We start with a 70-residue helical minibinder, modelled against the antitoxin HicB from Sanguibacter, with its fourth helix lying across a strand and a helix of the target.

Here is the starting design: MSYSELRAREYPRASEEAKERARRKFRAMGYTEEEVRRAEEFIRAGEAPEDERLVHLVFYFFSYVMWLEQ

And here is the target: MTLYTADAVRDGRWWLLTVDGVGATQSRSLKDAPDAVRGLVSAMQDVDPSTVEVTIHPQIGTDLLEHVEAARESVVRAARLQADAAAQSRAAARELLSIGLTGKDIATILDVSPQRVSQLLAS

Predicted complex (target, then binder):
Amino acid sequence: MTLYTADAVRDGRWWLLTVDGVGATQSRSLKDAPDAVRGLVSAMQDVDPSTVEVTIHPQIGTDLLEHVEAARESVVRAARLQADAAAQSRAAARELLSIGLTGKDIATILDVSPQRVSQLLAS
Amino acid sequence: MSYSELRAREYPRASEEAKERARRKFRAMGYTEEEVRRAEEFIRAGEAPEDERLVHLVFYFFSYVMWLEQ
């Protein structure tokens, strides 16, 4: 069982798949890329495709990969900030309730709707 | 530059010995003489066929010739 690594680069509507020391082929999708590489290796080296292990490395550009990762990090960070703000609001609403304020007063103090106060206290 | 264009640029530089070895290899694998001839035509033209079997042969044939030339 031999492991091959293929770099996948967009070439028009196809992924160009290159395997160092072996050659190149193409596939329509990354899902189909391992089978395409098995075909290439089998043809080049006269081996059974079932003995060929494949790892596909998409090459979508260093700058693009950085932008994608930054976007994903931003989504995670935004979700964390939203959760923190909700937790702080719940804590504040509970504390105000504990000193005897009405939901209406709590809504005024926190600058939220009375409906939102009910959601905060129910959570 | 597309990979088809790269093939057309590099293929004429390969030795006739490498090309002939590749022809024998793929004929032995079950490709017909016509299929091999057509694949070489697409390689030289810097074009890609629509037929899946022929496009695979274009890639495999060129890859093998280049491998022999390294």

Every structure and every effect we discuss comes from a computed prediction, not a measurement.

From the binder's fourth helix, Phe59 rests on the target strand from Ala24 to Gln26, and Ser63 hydrogen-bonds to that strand's backbone. Binder Tyr60 covers Gly39, Leu40 and Ala43 on the target helix, while Tyr64 and Trp67 meet target Met44. From the binder's first helix, Tyr3 reaches target Leu16 and Ala24. From its second, Met29 leans on target Ala43, and Lys25 bonds to the Ala43 backbone and forms a salt bridge with target Asp46. All mutations are in the binder, and each mutant is built on the running best and compared with it.

Our first mutation is V55L, and predicted affinity decreases. Val55 only grazes target Gln26, whereas the longer leucine reaches target Trp14. Binder Tyr3 and Arg7 pick up Gln26, but Phe59 loses target Ala24 and Ser63 loses target Gly23, so the extra reach may cost some fit along the strand.

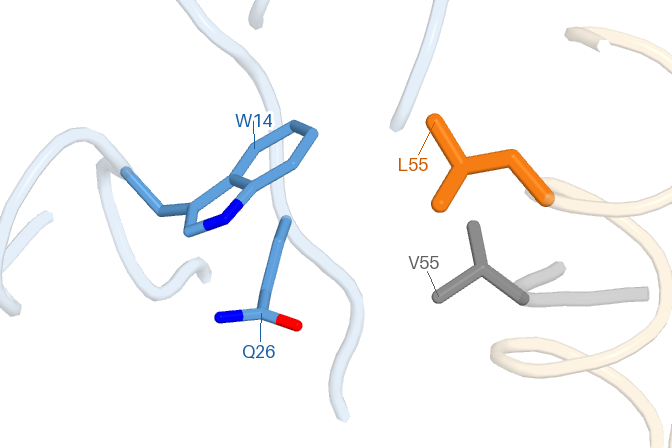
V55L beside target Trp14 and Gln26, with the old side chain gray, the new one orange and target residues blue. Here and below, any dashes link polar atoms that lie close in one sampled model; the description keeps to bonds found in a majority of the models.

Next comes F59L, which is predicted to impair binding. Leucine keeps target Thr25 and Gln26 but gives up Ala24, and the binder shifts. It probably covers this stretch of strand less well than the flat ring does.

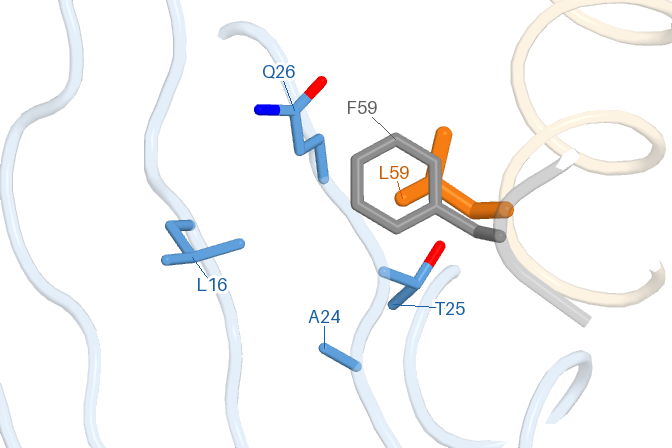
F59L with target Leu16, Ala24, Thr25 and Gln26.

With F59I, predicted affinity decreases sharply. Where phenylalanine lies along the strand, we now have no reliable placement of the binder to inspect. Isoleucine branches close to the backbone, which may suit this helical site poorly.

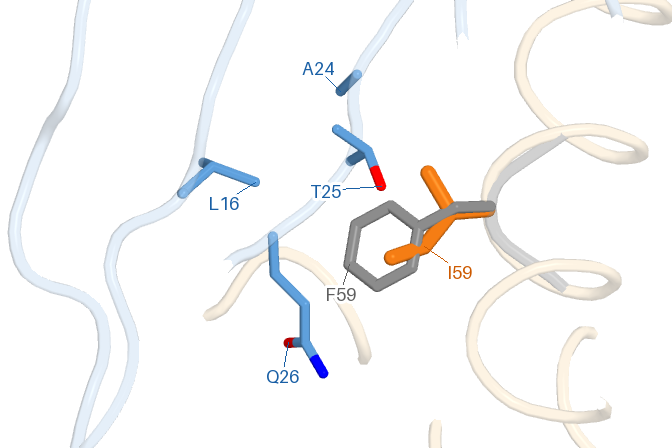
F59I laid onto the earlier pose, near target Leu16 and Ala24 to Gln26.

The triple mutant Y3L/V55T/Y60R is predicted to diminish binding greatly, and its pose is uncertain. It removes one aromatic ring from target Leu16 and Ala24, and replaces another with a charge opposite the nonpolar Gly39, Leu40 and Ala43. Either could be costly, but we cannot separate the mutations.

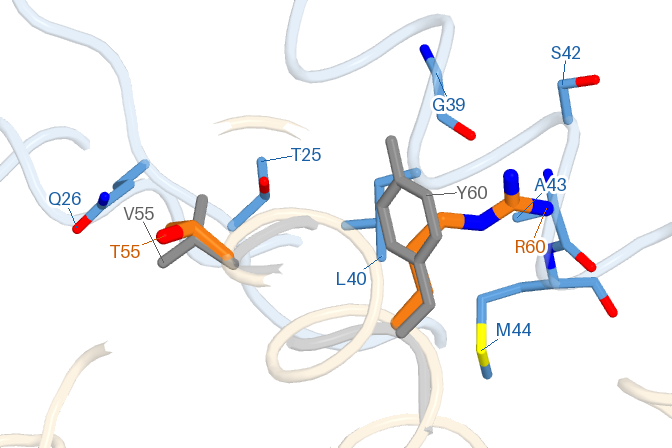
Y60R and V55T laid onto the earlier pose, with target Gln26, Gly39, Leu40 and Ala43 among the residues drawn.

For M29H/F59L/Y60W, predicted affinity decreases. His29 trades methionine's contact with target Ala43 for a hydrogen bond to Asp46, Leu59 again lets go of target Ala24, and Trp60 keeps tyrosine's patch while bonding to target Thr25. The binder moves, its first helix gaining target Val68 and Arg72 as Ser63 and Trp67 leave target Met44. F59L is unfavorable alone, so the other mutations are hard to judge.

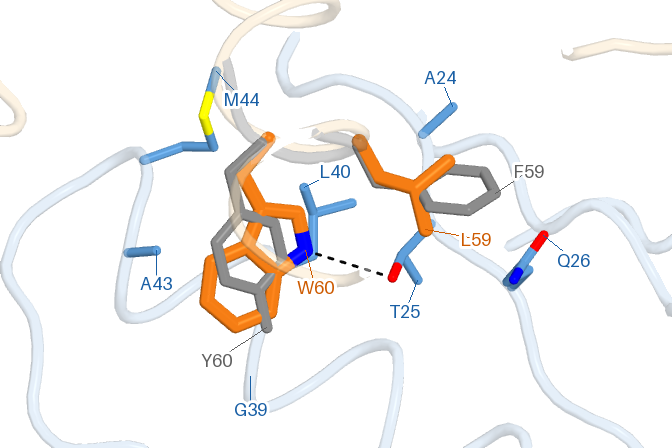
Y60W and F59L near target Ala24 to Gln26, Leu40 and Ala43, with the old binder laid onto the new pose.

Now take W67F, which is predicted to improve binding. Tryptophan sits against target Met44; the smaller phenylalanine sits against target Gly23 in a shifted pose. Binder Phe59 loses target Ala24, but Tyr3 gains target Leu64 and Val68, and Leu6 also meets Val68. Perhaps the smaller ring lets the binder settle where its first helix buries more nonpolar surface. We carry W67F forward.

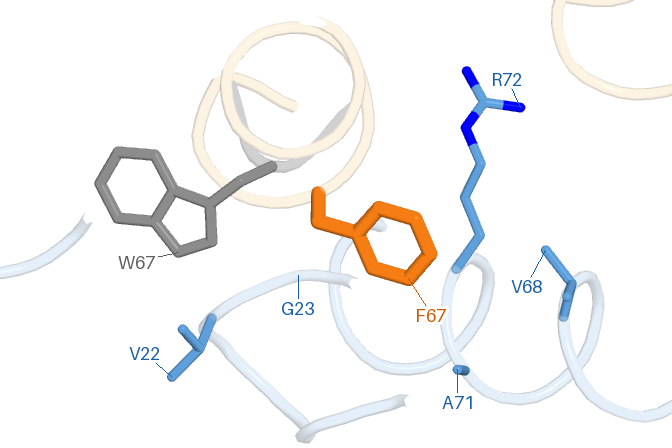
W67F among target Val22, Gly23, Val68, Ala71 and Arg72, with the old binder laid onto the new pose.

On that background, Y3M/V55H/F67D is predicted to impair binding severely, and no dependable pose emerges. In the running best, Tyr3 nestles among target Leu16, Ala24, Leu64 and Val68, and Phe67 covers target Gly23. Losing both rings and bringing a carboxylate to a nonpolar contact are plausible causes, though His55 may contribute too.

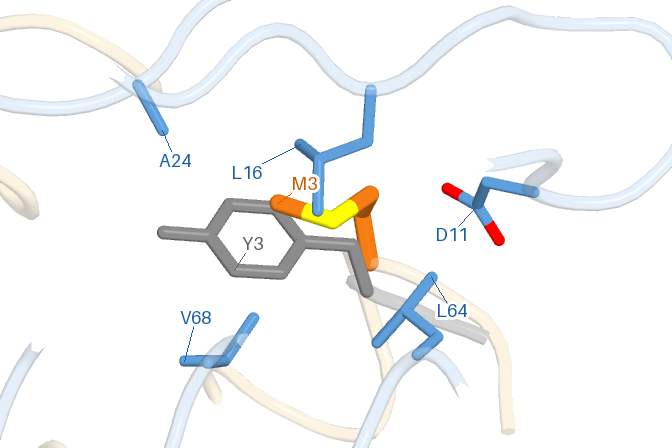
Y3M laid onto the earlier pose, among target Asp11, Leu16, Ala24, Leu64 and Val68.

Moving to the second helix, K25W brings a large decrease in predicted affinity. Lys25 donates a hydrogen bond to the backbone of target Ala43, near the end of a helix, where a positive charge is generally welcome. With tryptophan there, the binder cannot be placed with confidence.

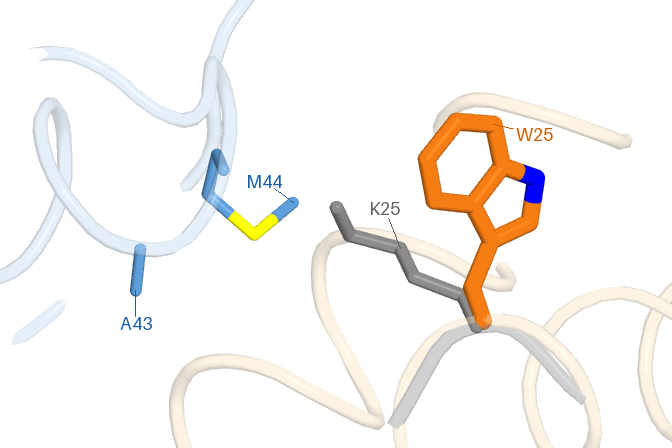
K25W laid onto the earlier pose, beside target Ala43 and Met44.

At the same position, K25L is predicted to diminish binding greatly, again leaving the pose unresolved. Leucine is much smaller than tryptophan, so bulk alone is an unlikely explanation. Both lack lysine's flexible, charged tip, which is probably what the backbone of target Ala43 favors.

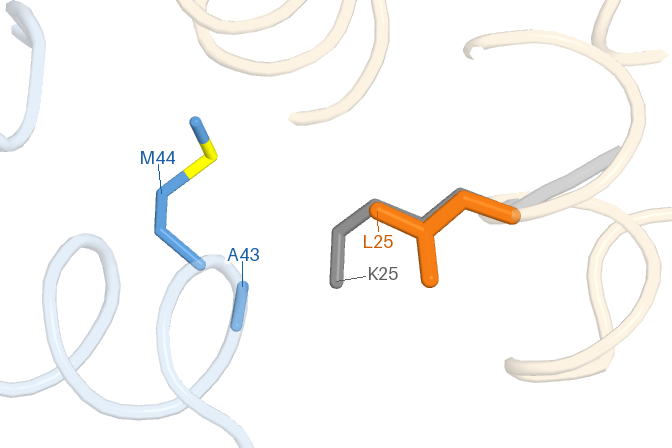
K25L laid onto the earlier pose, beside target Ala43 and Met44.

With H56R, predicted affinity increases. Neither histidine nor arginine holds a consistent contact with the target here, so direct contacts don't explain the result. The gains lie elsewhere: binder Phe26 and Tyr60 meet target Met44, and Tyr60 bonds to the backbone of target Leu40. The effect may be indirect, and H56R joins W67F in the running best.

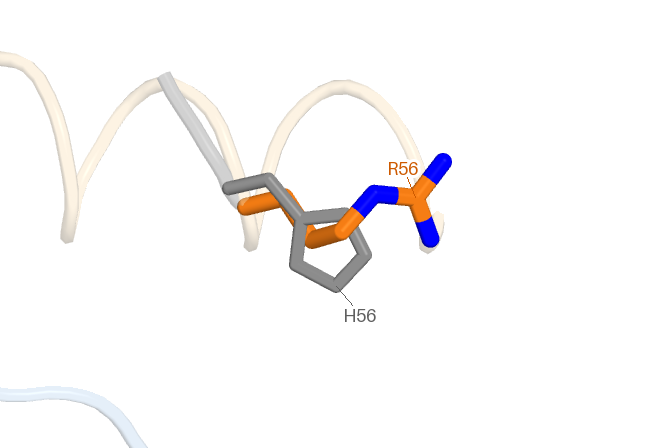
H56R, with no target residue close enough to draw.

In the first helix, S4N is predicted to impair binding strongly. Neither serine nor asparagine engages the target steadily, and the contact that disappears is between binder Phe67 and target Gly23. That hardly accounts for so large an effect.

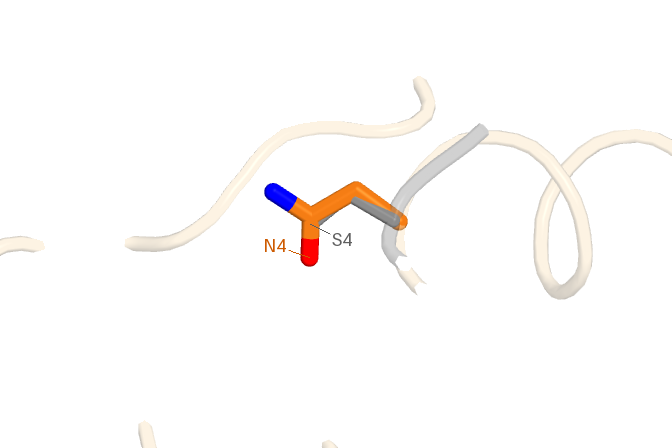
S4N, with no target residue near enough to be shown.

The combination L6F/S63V/F67Y decreases predicted affinity steeply, with no trustworthy pose. Beforehand, Leu6 touches target Leu65 and Val68, Ser63 bonds to the backbone of target Ala24, and Phe67 fits among target Val22, Gly23, Ala71 and Arg72. Valine cannot make serine's side-chain hydrogen bond, and the other mutations add bulk, so any of them could be responsible.

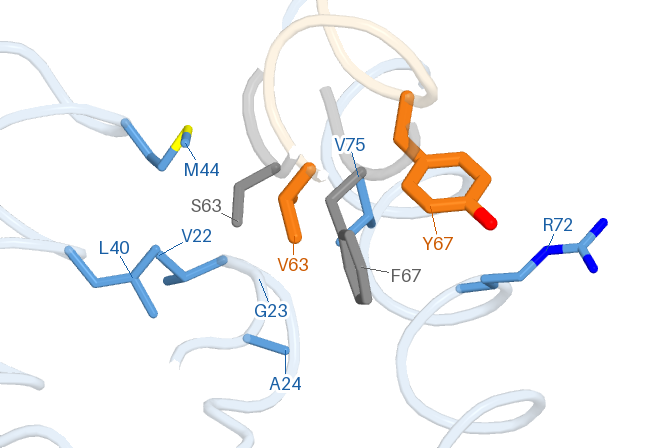
F67Y and S63V with target residues including Val22, Gly23, Ala24, Met44 and Arg72.

We return to V55L, now on the running best with Phe67 and Arg56, and it is predicted to diminish binding markedly. Where valine just brushes target Gln26, leucine contacts both Gln26 and Trp14. The binder repositions: its Glu50 pairs with target Arg13 and its Phe59 gains target Leu16 and Ala24, but Phe67 leaves target Gly23. On both backgrounds, then, added contacts come with a loss at Gly23, which may signal a poorer overall fit.

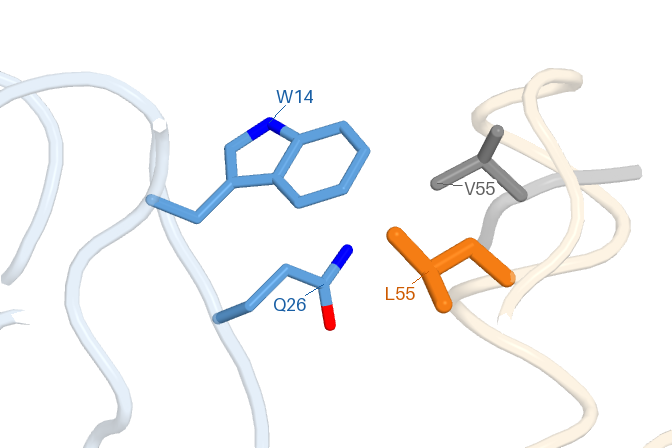
V55L next to target Trp14 and Gln26.

Under Y3H, predicted affinity decreases a great deal, and the binder's position becomes uncertain. Tyr3 bonds through its backbone to target Asp11, which histidine could also do. The likelier problem is that a smaller, more polar ring fills the space among target Leu16, Ala24, Leu64 and Val68 poorly.

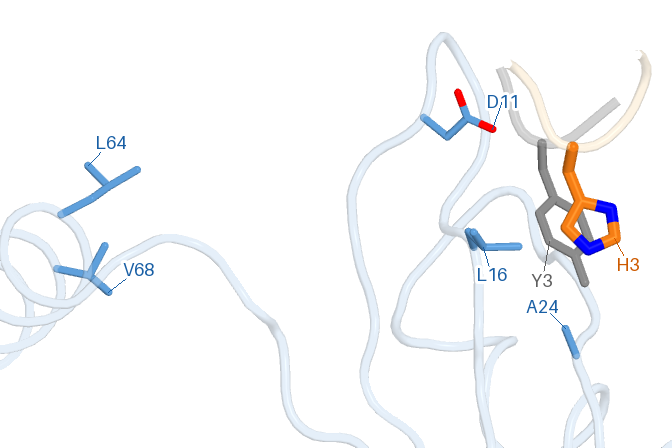
Y3H among target Asp11, Leu16, Ala24, Leu64 and Val68.

F59Y adds a hydroxyl and is predicted to impair binding severely. Phenylalanine lies on target Thr25 and Gln26, and the longer tyrosine may not fit there, though without a reliable pose that remains a guess.

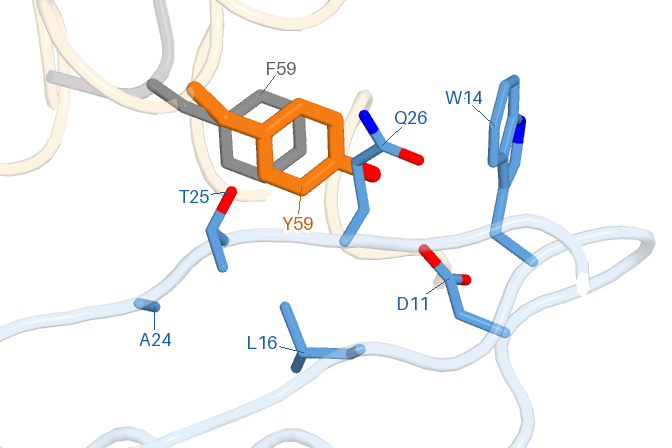
F59Y with target Asp11, Trp14, Leu16 and Ala24 to Gln26.

Then F59L comes around again, and the decrease in predicted affinity is large. Leucine touches target Thr25 and Gln26 just as phenylalanine does, and binder Glu10 even gains a salt bridge to target Arg72. The contacts don't explain the drop, but its direction matches the earlier F59L.

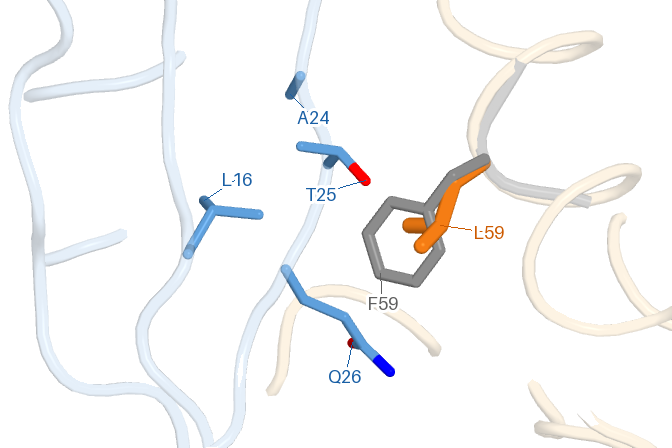
F59L beside target Leu16, Ala24, Thr25 and Gln26.

The mutant S4N/E33P/F59N is predicted to boost binding. Asn59 keeps phenylalanine's contacts with target Thr25 and Gln26 and adds a hydrogen bond to Gln26. In a shifted pose, binder Asn4, unlike the serine before it, also bonds to Gln26, as does Arg7. Position 33 has no lasting target contact before or after. Binder Ala48 gains target Trp14, Phe26 moves from target Met44 to Ala43, and Tyr60 loses its bonds to the backbone of target Gly39 and Leu40.

Amides both donate and accept hydrogen bonds, so a polar network around Gln26 is an appealing explanation. S4N alone is strongly unfavorable, which suggests that its effect depends on its partners, but no single mutation can take the credit. All three go into the running best.

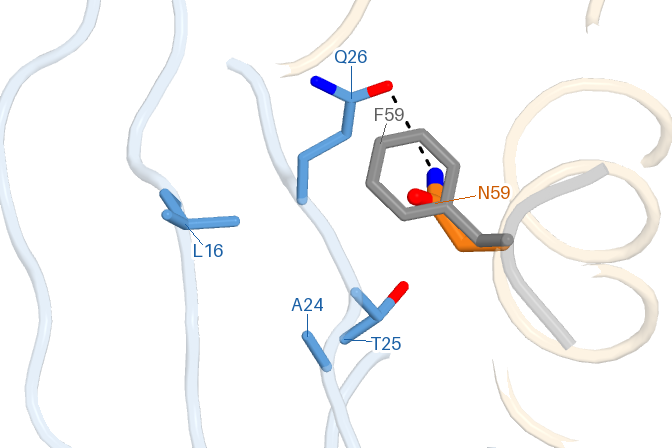
F59N with target Leu16, Ala24, Thr25 and Gln26.

From there, K25R/N59L/Q70R is predicted to diminish binding greatly, and the pose is no longer dependable. Leucine cannot keep Asn59's hydrogen bond to target Gln26. Arg25 keeps the charge but reshapes the group that meets target Ala43 and Asp46, and Arg70 puts a charge where glutamine touches target Val76. Leucine's history at position 59 makes it a suspect, but nothing here isolates it.

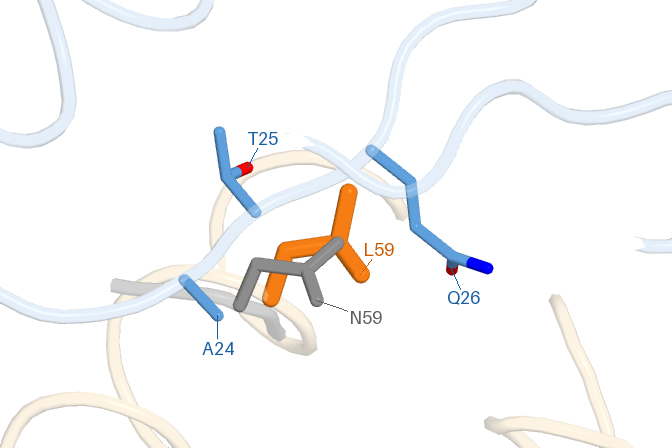
N59L beside target Ala24, Thr25 and Gln26.

So the best design overall is S4N/E33P/H56R/F59N/W67F, with a confidently modelled interface and far higher predicted affinity than the start.

Here is its sequence: MSYNELRAREYPRASEEAKERARRKFRAMGYTPEEVRRAEEFIRAGEAPEDERLVRLVNYFFSYVMFLEQ

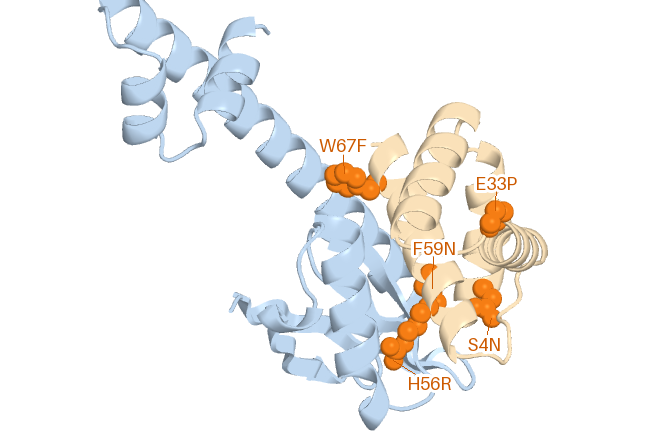
The whole final complex, with the target pale blue, the binder pale orange and side chains that differ from the start as orange spheres.

What does this target want from a binder? On the strand side, the predictions favor tyrosine at binder position 3, against target Leu16 and Ala24, and a compact valine at 55, beside Trp14. They favor hydrogen-bonding partners around target Gln26, here binder Asn4, Arg7 and Asn59, in a design that also carries Pro33. Without that combination, phenylalanine is the best residue tried at 59. Binder Ser63 retains its bond to the target Ala24 backbone, although it is never tested alone.

On the helix side, the predictions favor lysine at binder position 25, facing target Ala43 and Asp46, and phenylalanine over tryptophan at 67, which ends up against target Met44 and Ala79. Arginine is favored at 56, where it finally lies on target Asp35 and Ala36. Binder Tyr60, also never tested alone, supplies a ring over target Gly39, Leu40 and Ala43.

What the predictions disfavor in the binder is histidine at 3, asparagine at 4 on its own, a hydrophobic residue at 25, leucine at 55, and leucine, isoleucine or tyrosine at 59, even where such a mutation adds contacts.